User: What surface does this small helical binder cover on its target, the head fiber protein from Alistipes?

The target is MSWQNKFYDAPEPDKVVFEVVFSEKEGGGTVDVTELDGDLPAGSVVGLATGNIYKPIKGATLVKAIGAEDTNIEIAKGSGFKQGEFIAFGGKAVAITAINSSDASKDVLTTAAFGTTVAIGAKGYQAKSAKASGAEAIYTPAYLTGNKLEGGTVNNFVRLVNGASVRAVTTNIAPEILANLKSINLV

The starting binder is MDMEEVEEQYNIFIKKQKKKGFNKQVALALAMQLYSALEDDDDDDDFSDEEKETIIRMIEEILKLQ

Modelled complex:
């Protein structure tokens, strides 16, 4: 029997991401996804942006290795990166000035030369600014979203998870981000 | 970002431009990164006035190249 038969009674999307949730913010929180064109998946990283409003810290997965002089970065669909934002791998962050989304399997980002090599499959994160090393995420990572959020709006009473076992294959959490989420284990 | 890193990034851009021609989107990306380095108050690497002037000239040259 194939692995598909184990999912005939498919769990809710949230249960596909989280094996076990140990700890959540009491009362949940408000997550602003007004700038996203699509929905924010469960297990997405958020940090405090303004007042008590959380916003996503975008993640990415490389679908092609980066060479040091490459000015194109190819990432899996669904990351939500936009022109004017910064993407980081290994703590080095570069500015994005164009995005080609015409391919169904990837987004191609135009940047300055990356300046070092990065292996295919590496996990990237949204940075505050361009940096040669030690790039800070755009917000301090605080929680994973417990459920999928409707894009283009502000979601209230969102489950905000800070302690869980999370299925690694369903997430694109960069190691630099995970280091801030001490009670999140990828399984 | 220190001045050595700025010069390296500039040299990579100039080399690539000579080899493959001017790319406006790459030029804008580098200019944004250099401008960000000038404005970064949290960076421990302060640029001298002379270094700041050099970086500004680099940004201008990058954006004016045809």

Expert: It covers a patch of strands and loops. Its second helix lies across target V94 to A98 and T110 to A112, while its first reaches the loop carrying E69 and T71. All structures and outcomes here are computed predictions, and real binding may differ.

User: Is it expected to bind better or worse after I12H+A29H? Binder I12 grazes target E69 and A113, and A29 sits against target T97, T111 and A112.

Expert: Far worse, the prediction says, with no reliable pose. Histidine may not fit where alanine meets the target so closely, though either edit could be responsible.

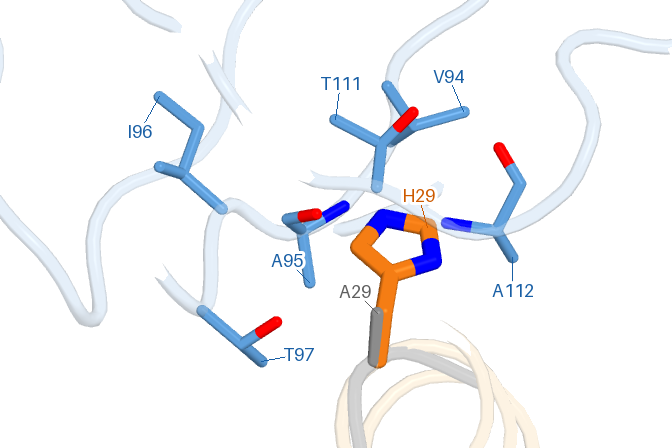
A29H overlaid on the earlier pose near target T97, T111 and A112, with the old side chain gray, the new one orange and target residues blue. Only one of the repeated predictions is pictured each time, with dashes for its possible hydrogen bonds; the text counts only contacts that most of the models share.

User: Evaluate L30I against the starting design. Binder L30, in the second helix, rests on target A112.

Expert: It probably matches it. Isoleucine, similarly sized and nonpolar, keeps that contact, with small shifts elsewhere. L30 stays.

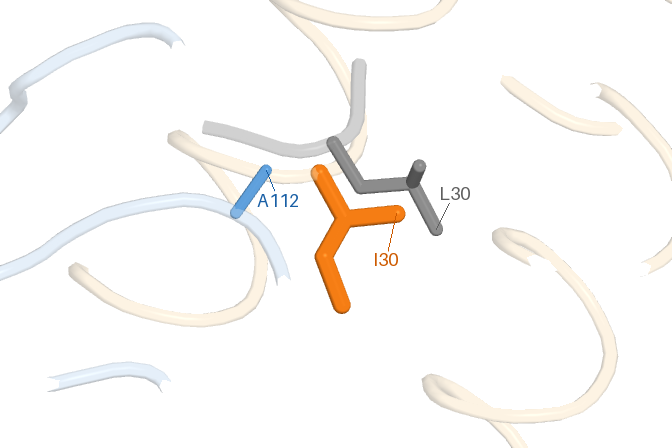
L30I beside target A112.

User: Which is predicted to bind more tightly, Q9A+V26A or the starting design? Binder Q9 brushes target K92 and A112 to G115, and V26 leans on target T71.

Expert: The starting design, by a wide predicted margin. The mutant finds no dependable placement. Shortening both side chains may remove support from both helices.

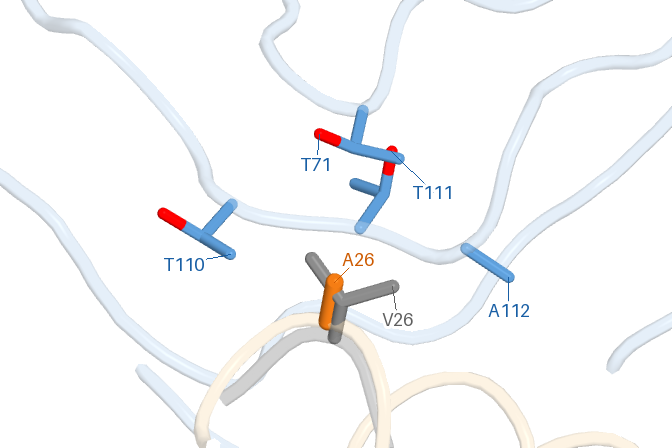
V26A near target T71 and T110 to A112.

User: What about I12R+K16R, in the first helix? Besides I12's light contacts, binder K16 touches target T71 and hydrogen-bonds to the E69 backbone.

Expert: Predicted binding improves, making this the best design so far. R12 lies against target E69 and A113 and forms a salt bridge with E69, while R16 touches and hydrogen-bonds to T71. Long, positive side chains plausibly suit this acidic, polar loop, though the credit belongs to the pair.

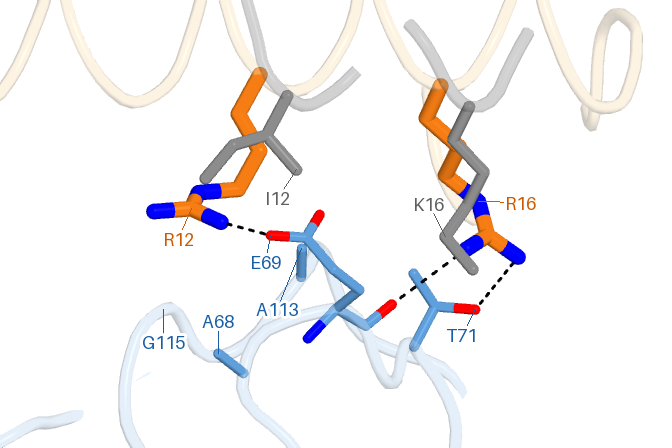
I12R+K16R near target E69, T71 and A113.

User: Evaluate A29V+D40T against that design. Binder A29 has its close contacts, and D40, in a loop, now hydrogen-bonds to target S129.

Expert: It probably underperforms badly, and no convincing complex emerges. Valine may crowd the target, but the loop edit could also contribute.

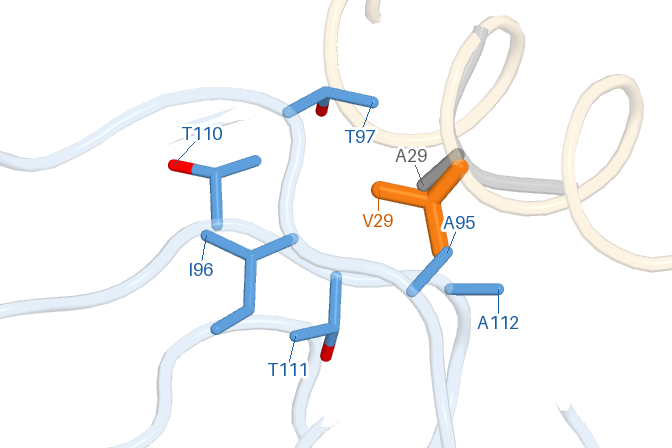
A29V overlaid on the earlier pose near target T97, T111 and A112.

User: Compare Q33T+D40N with the best design so far. Binder Q33 touches target V94, A95 and A130 and hydrogen-bonds to the A95 backbone; D40 bonds to S129.

Expert: The mutant is predicted to bind far more weakly. T33 keeps the backbone bond and A130 but loses the other packing, and N40 only skims S129. Threonine's poor fit in helices or the loss of D40's bond and charge could matter.

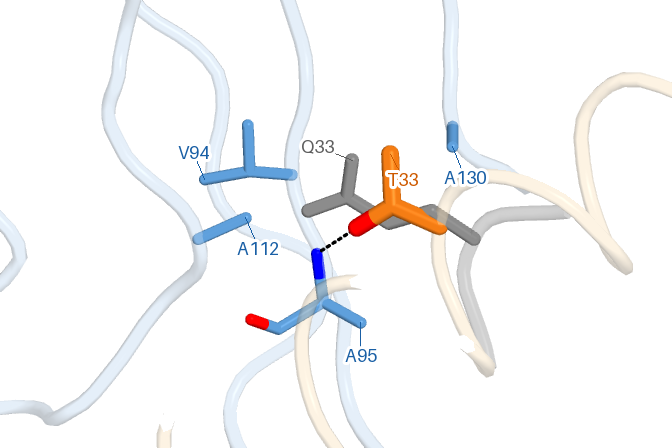
Q33T near target V94, A95 and A130.

User: Better or worse after V26E alone, replacing the valine against target T71?

Expert: Much worse in the model, although E26 still touches T71 and adds a hydrogen bond to it. That bond probably cannot repay the cost of partly burying a charge.

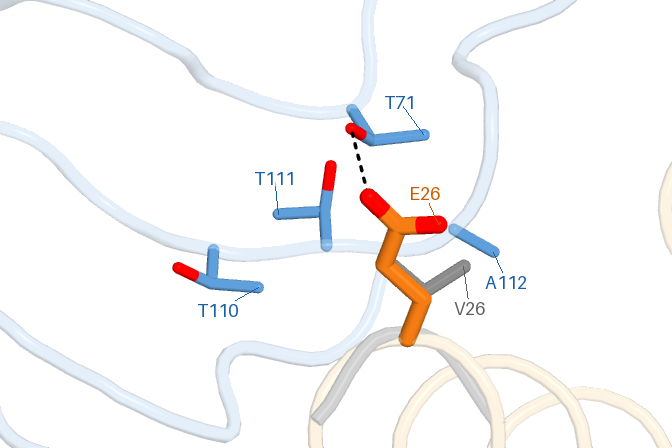
V26E near target T71 and T110 to A112.

User: Evaluate V26G+Q33I, changing the binder's contacts with target T71 and the A95 region.

Expert: It probably falls far short, with no trustworthy pose. Glycine offers no side chain to pack and tends to loosen helices, while isoleucine's side chain cannot hydrogen-bond. Either could explain it.

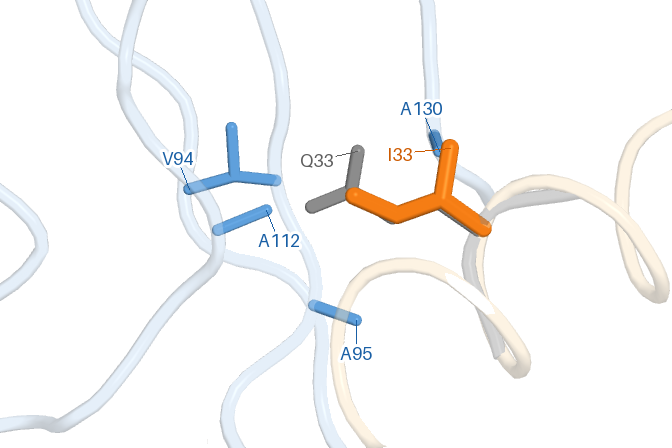
Q33I overlaid on the earlier pose near target V94, A95 and A130.

User: Which is expected to bind more tightly, R12H or the best design so far, whose R12 pairs with target E69 and touches A113?

Expert: The arginine version, by prediction. H12 still touches E69 but loses the salt bridge and A113, and binder D43 loses its bridge to target K131. Histidine is shorter and mostly neutral, which suggests that reach and charge matter here.

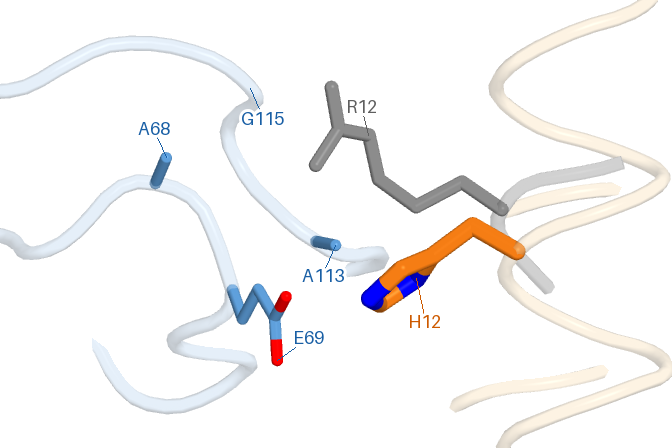
R12H near target E69 and A113.

User: Better or worse after Q33N? The glutamine packs around target V94, A95 and A130 and bonds to the A95 backbone.

Expert: Better, the model suggests, and N33 is carried forward. It keeps the backbone bond and A130. Elsewhere, binder M1 gains target A130, while the L30 packing and D43 bridge fade. A shorter amide may make the bond with less strain, but T33 has the same partners, so contacts alone do not explain the gain.

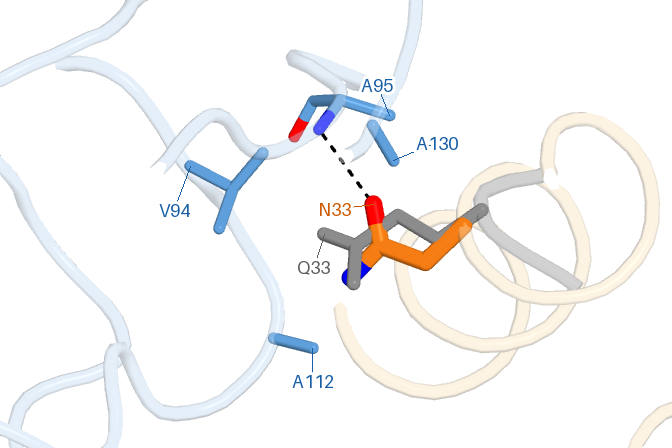
Q33N near target V94, A95 and A130.

User: Evaluate E5D+Q25F. Binder E5 forms a salt bridge with target K92 and touches A132. Q25 hydrogen-bonds to target T97 and lies against T97, A98 and T110.

Expert: It probably does far worse than the best design so far, and its placement is uncertain. Aspartate may not reach K92, and phenylalanine swaps a polar side chain for a bulky ring.

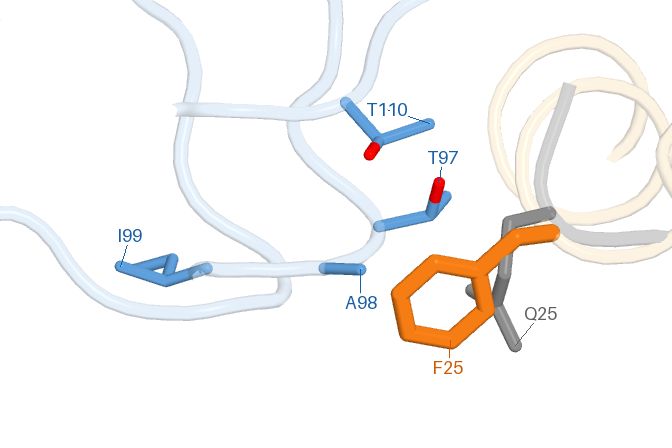
Q25F overlaid on the earlier pose near target T97, A98 and T110.

User: Compare V26M+A29V with the best design so far. These binder positions face target T71 and the T97, T111 and A112 cluster, respectively.

Expert: The mutant is expected to bind much less tightly and has no reliable pose. Both side chains grow, so crowding is plausible, though neither is isolated.

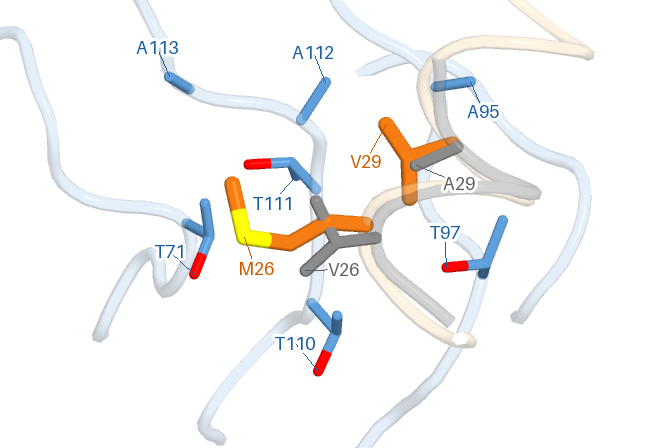
V26M+A29V overlaid on the earlier pose near target T71, T97 and A112.

User: Better or worse after V26Y, again at the contact with target T71?

Expert: Worse in the prediction, though less severely than V26E. Y26 keeps T71, reaches A112 and A113, and hydrogen-bonds to the A113 backbone. However, binder R16 moves from T71 to E69, and Q25 loses target A98. The ring seems to gain contacts at its neighbors' expense.

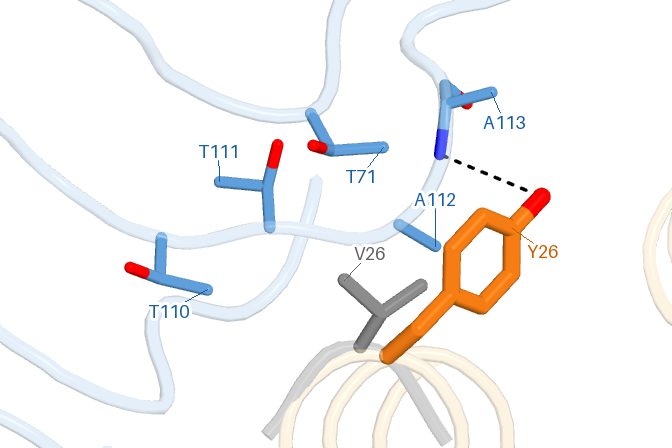
V26Y near target T71, A112 and A113.

User: Evaluate A29L alone, at the alanine against target T97, T111 and A112.

Expert: It probably underperforms by a lot, with no credible docking. This single edit supports the inference that the position has little spare room, consistent with the histidine and valine mutants.

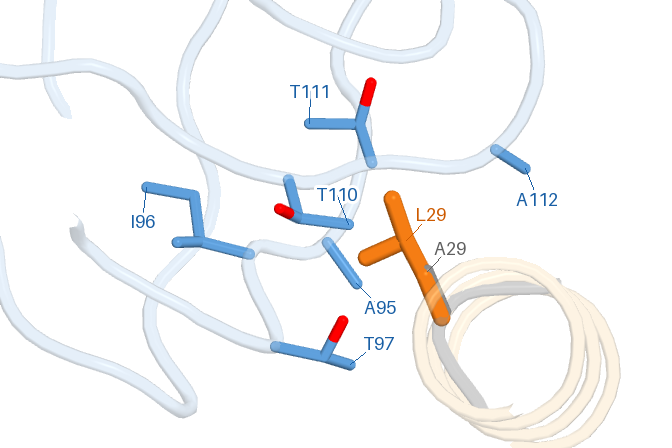
A29L overlaid on the earlier pose near target T97, T111 and A112.

User: Which has the tighter predicted binding, K15R+A31V or the best design so far? Neither binder residue, in the first and second helices respectively, steadily touches the target.

Expert: The mutant comes out ahead in the prediction, and both edits are kept. R15 and V31 make no steady contact either, so the interface does not explain it. An effect on the binder's own fold is possible.

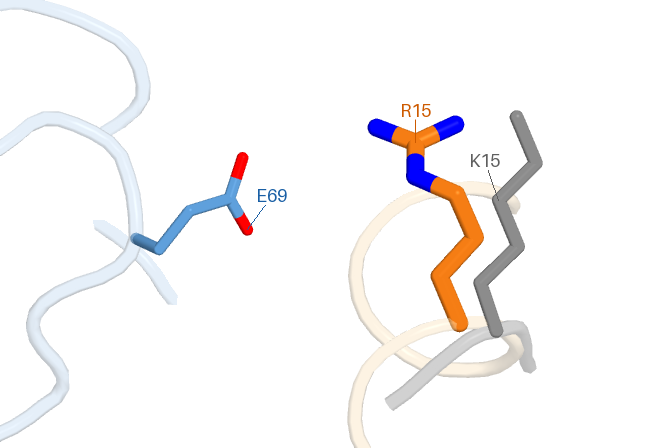
K15R with target E69.

User: Better or worse after D2N+V26E? Binder D2 is in a loop without a steady target contact, and V26 still meets T71.

Expert: Far worse, as modelled. N2 stays out of contact. E26 hydrogen-bonds to T71, while binder R16 leaves T71 for E69 and E5 loses target K92. The earlier single edit makes glutamate the likelier cause.

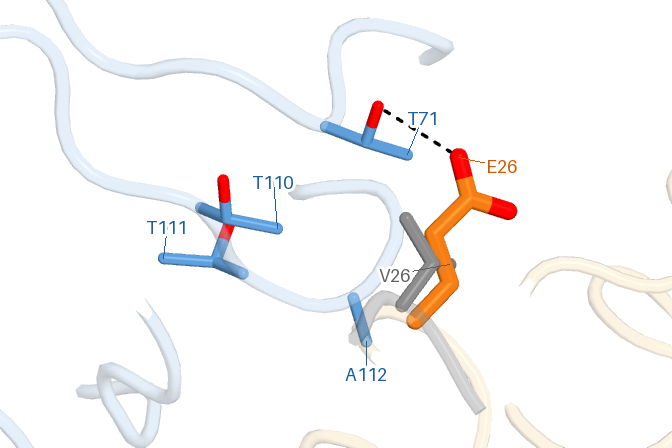
V26E near target T71 and T110 to A112.

User: Evaluate V6A+V26E. Binder V6, in the first helix, has no lasting target contact, whereas V26 has T71.

Expert: It probably trails the best design so far by a long way, with no settled pose. Glutamate could again account for that, leaving V6A's effect unknown.

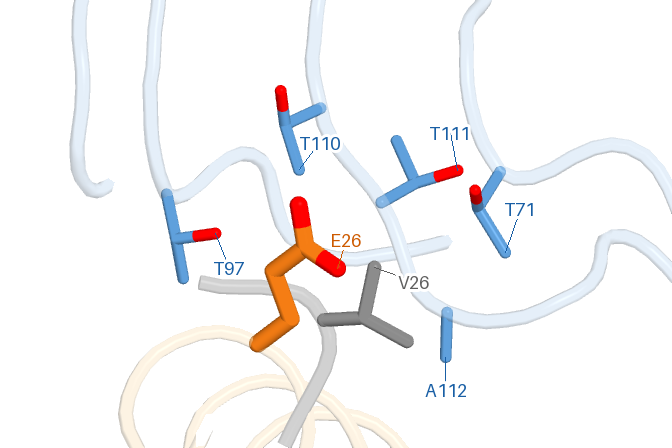
V26E overlaid on the earlier pose near target T71, T97 and A112.

User: Compare L30A+D41E with the best design so far. Binder L30 now just grazes target A112, and D41, in the third helix, has no steady partner.

Expert: The mutant is predicted to bind less tightly. A30 and E41 contact the target much as before, but binder E5 loses its K92 bridge while M1 settles against target K131 and A132. The helices may shift slightly, though the cause is unclear.

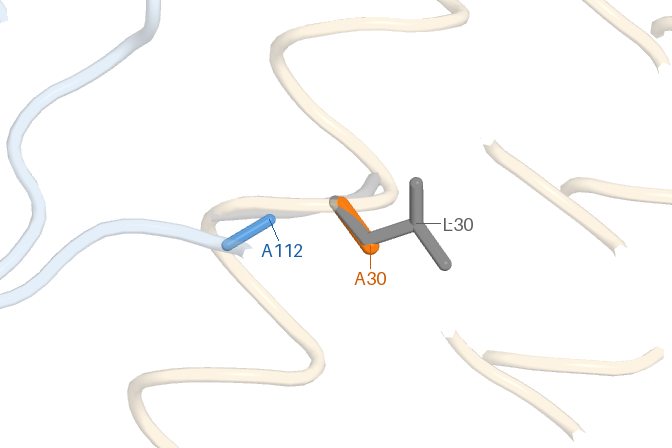
L30A beside target A112.

User: Which design is best overall, and what does this target want?

Expert: The best carries I12R+K15R+K16R+A31V+Q33N. It has a confidently modelled interface and is predicted to bind far better than the start.

Its sequence is MDMEEVEEQYNRFIRRQKKKGFNKQVALALVMNLYSALEDDDDDDDFSDEEKETIIRMIEEILKLQ

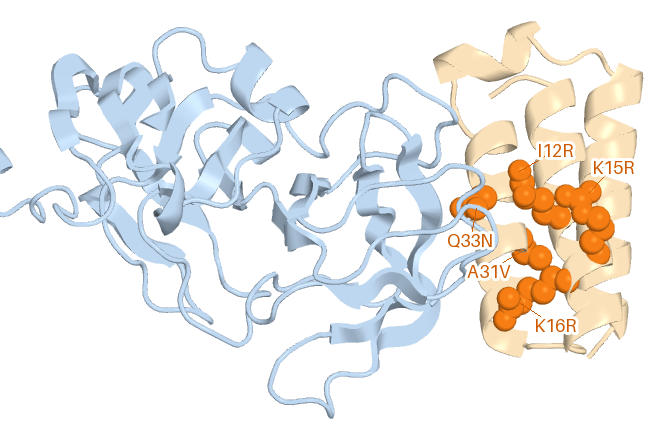
The final complex, with the target pale blue, the binder pale orange and side chains that differ from the start as orange spheres.

The predictions favor a close-fitting second helix: tiny A29 against target T97, T111 and A112, compact nonpolar V26 against T71, and a short amide, N33, bonding to the A95 backbone. Polar Q25 at target T97, M32 at G84 and A95, and S36 at F86 and A130 complete that face, though none is varied alone.

Around it, they favor complementary charges and hydrogen bonds: binder R12 at target E69, R16 at T71, E5 at K92, and D40 and D43 at K131. Binder D42 remains close to the like-charged target E136, a possible liability.

They disfavor enlarging position 29, putting glutamate or tyrosine at 26, and replacing R12 with histidine. At position 26 especially, an extra hydrogen bond does not appear to make up for a poor fit.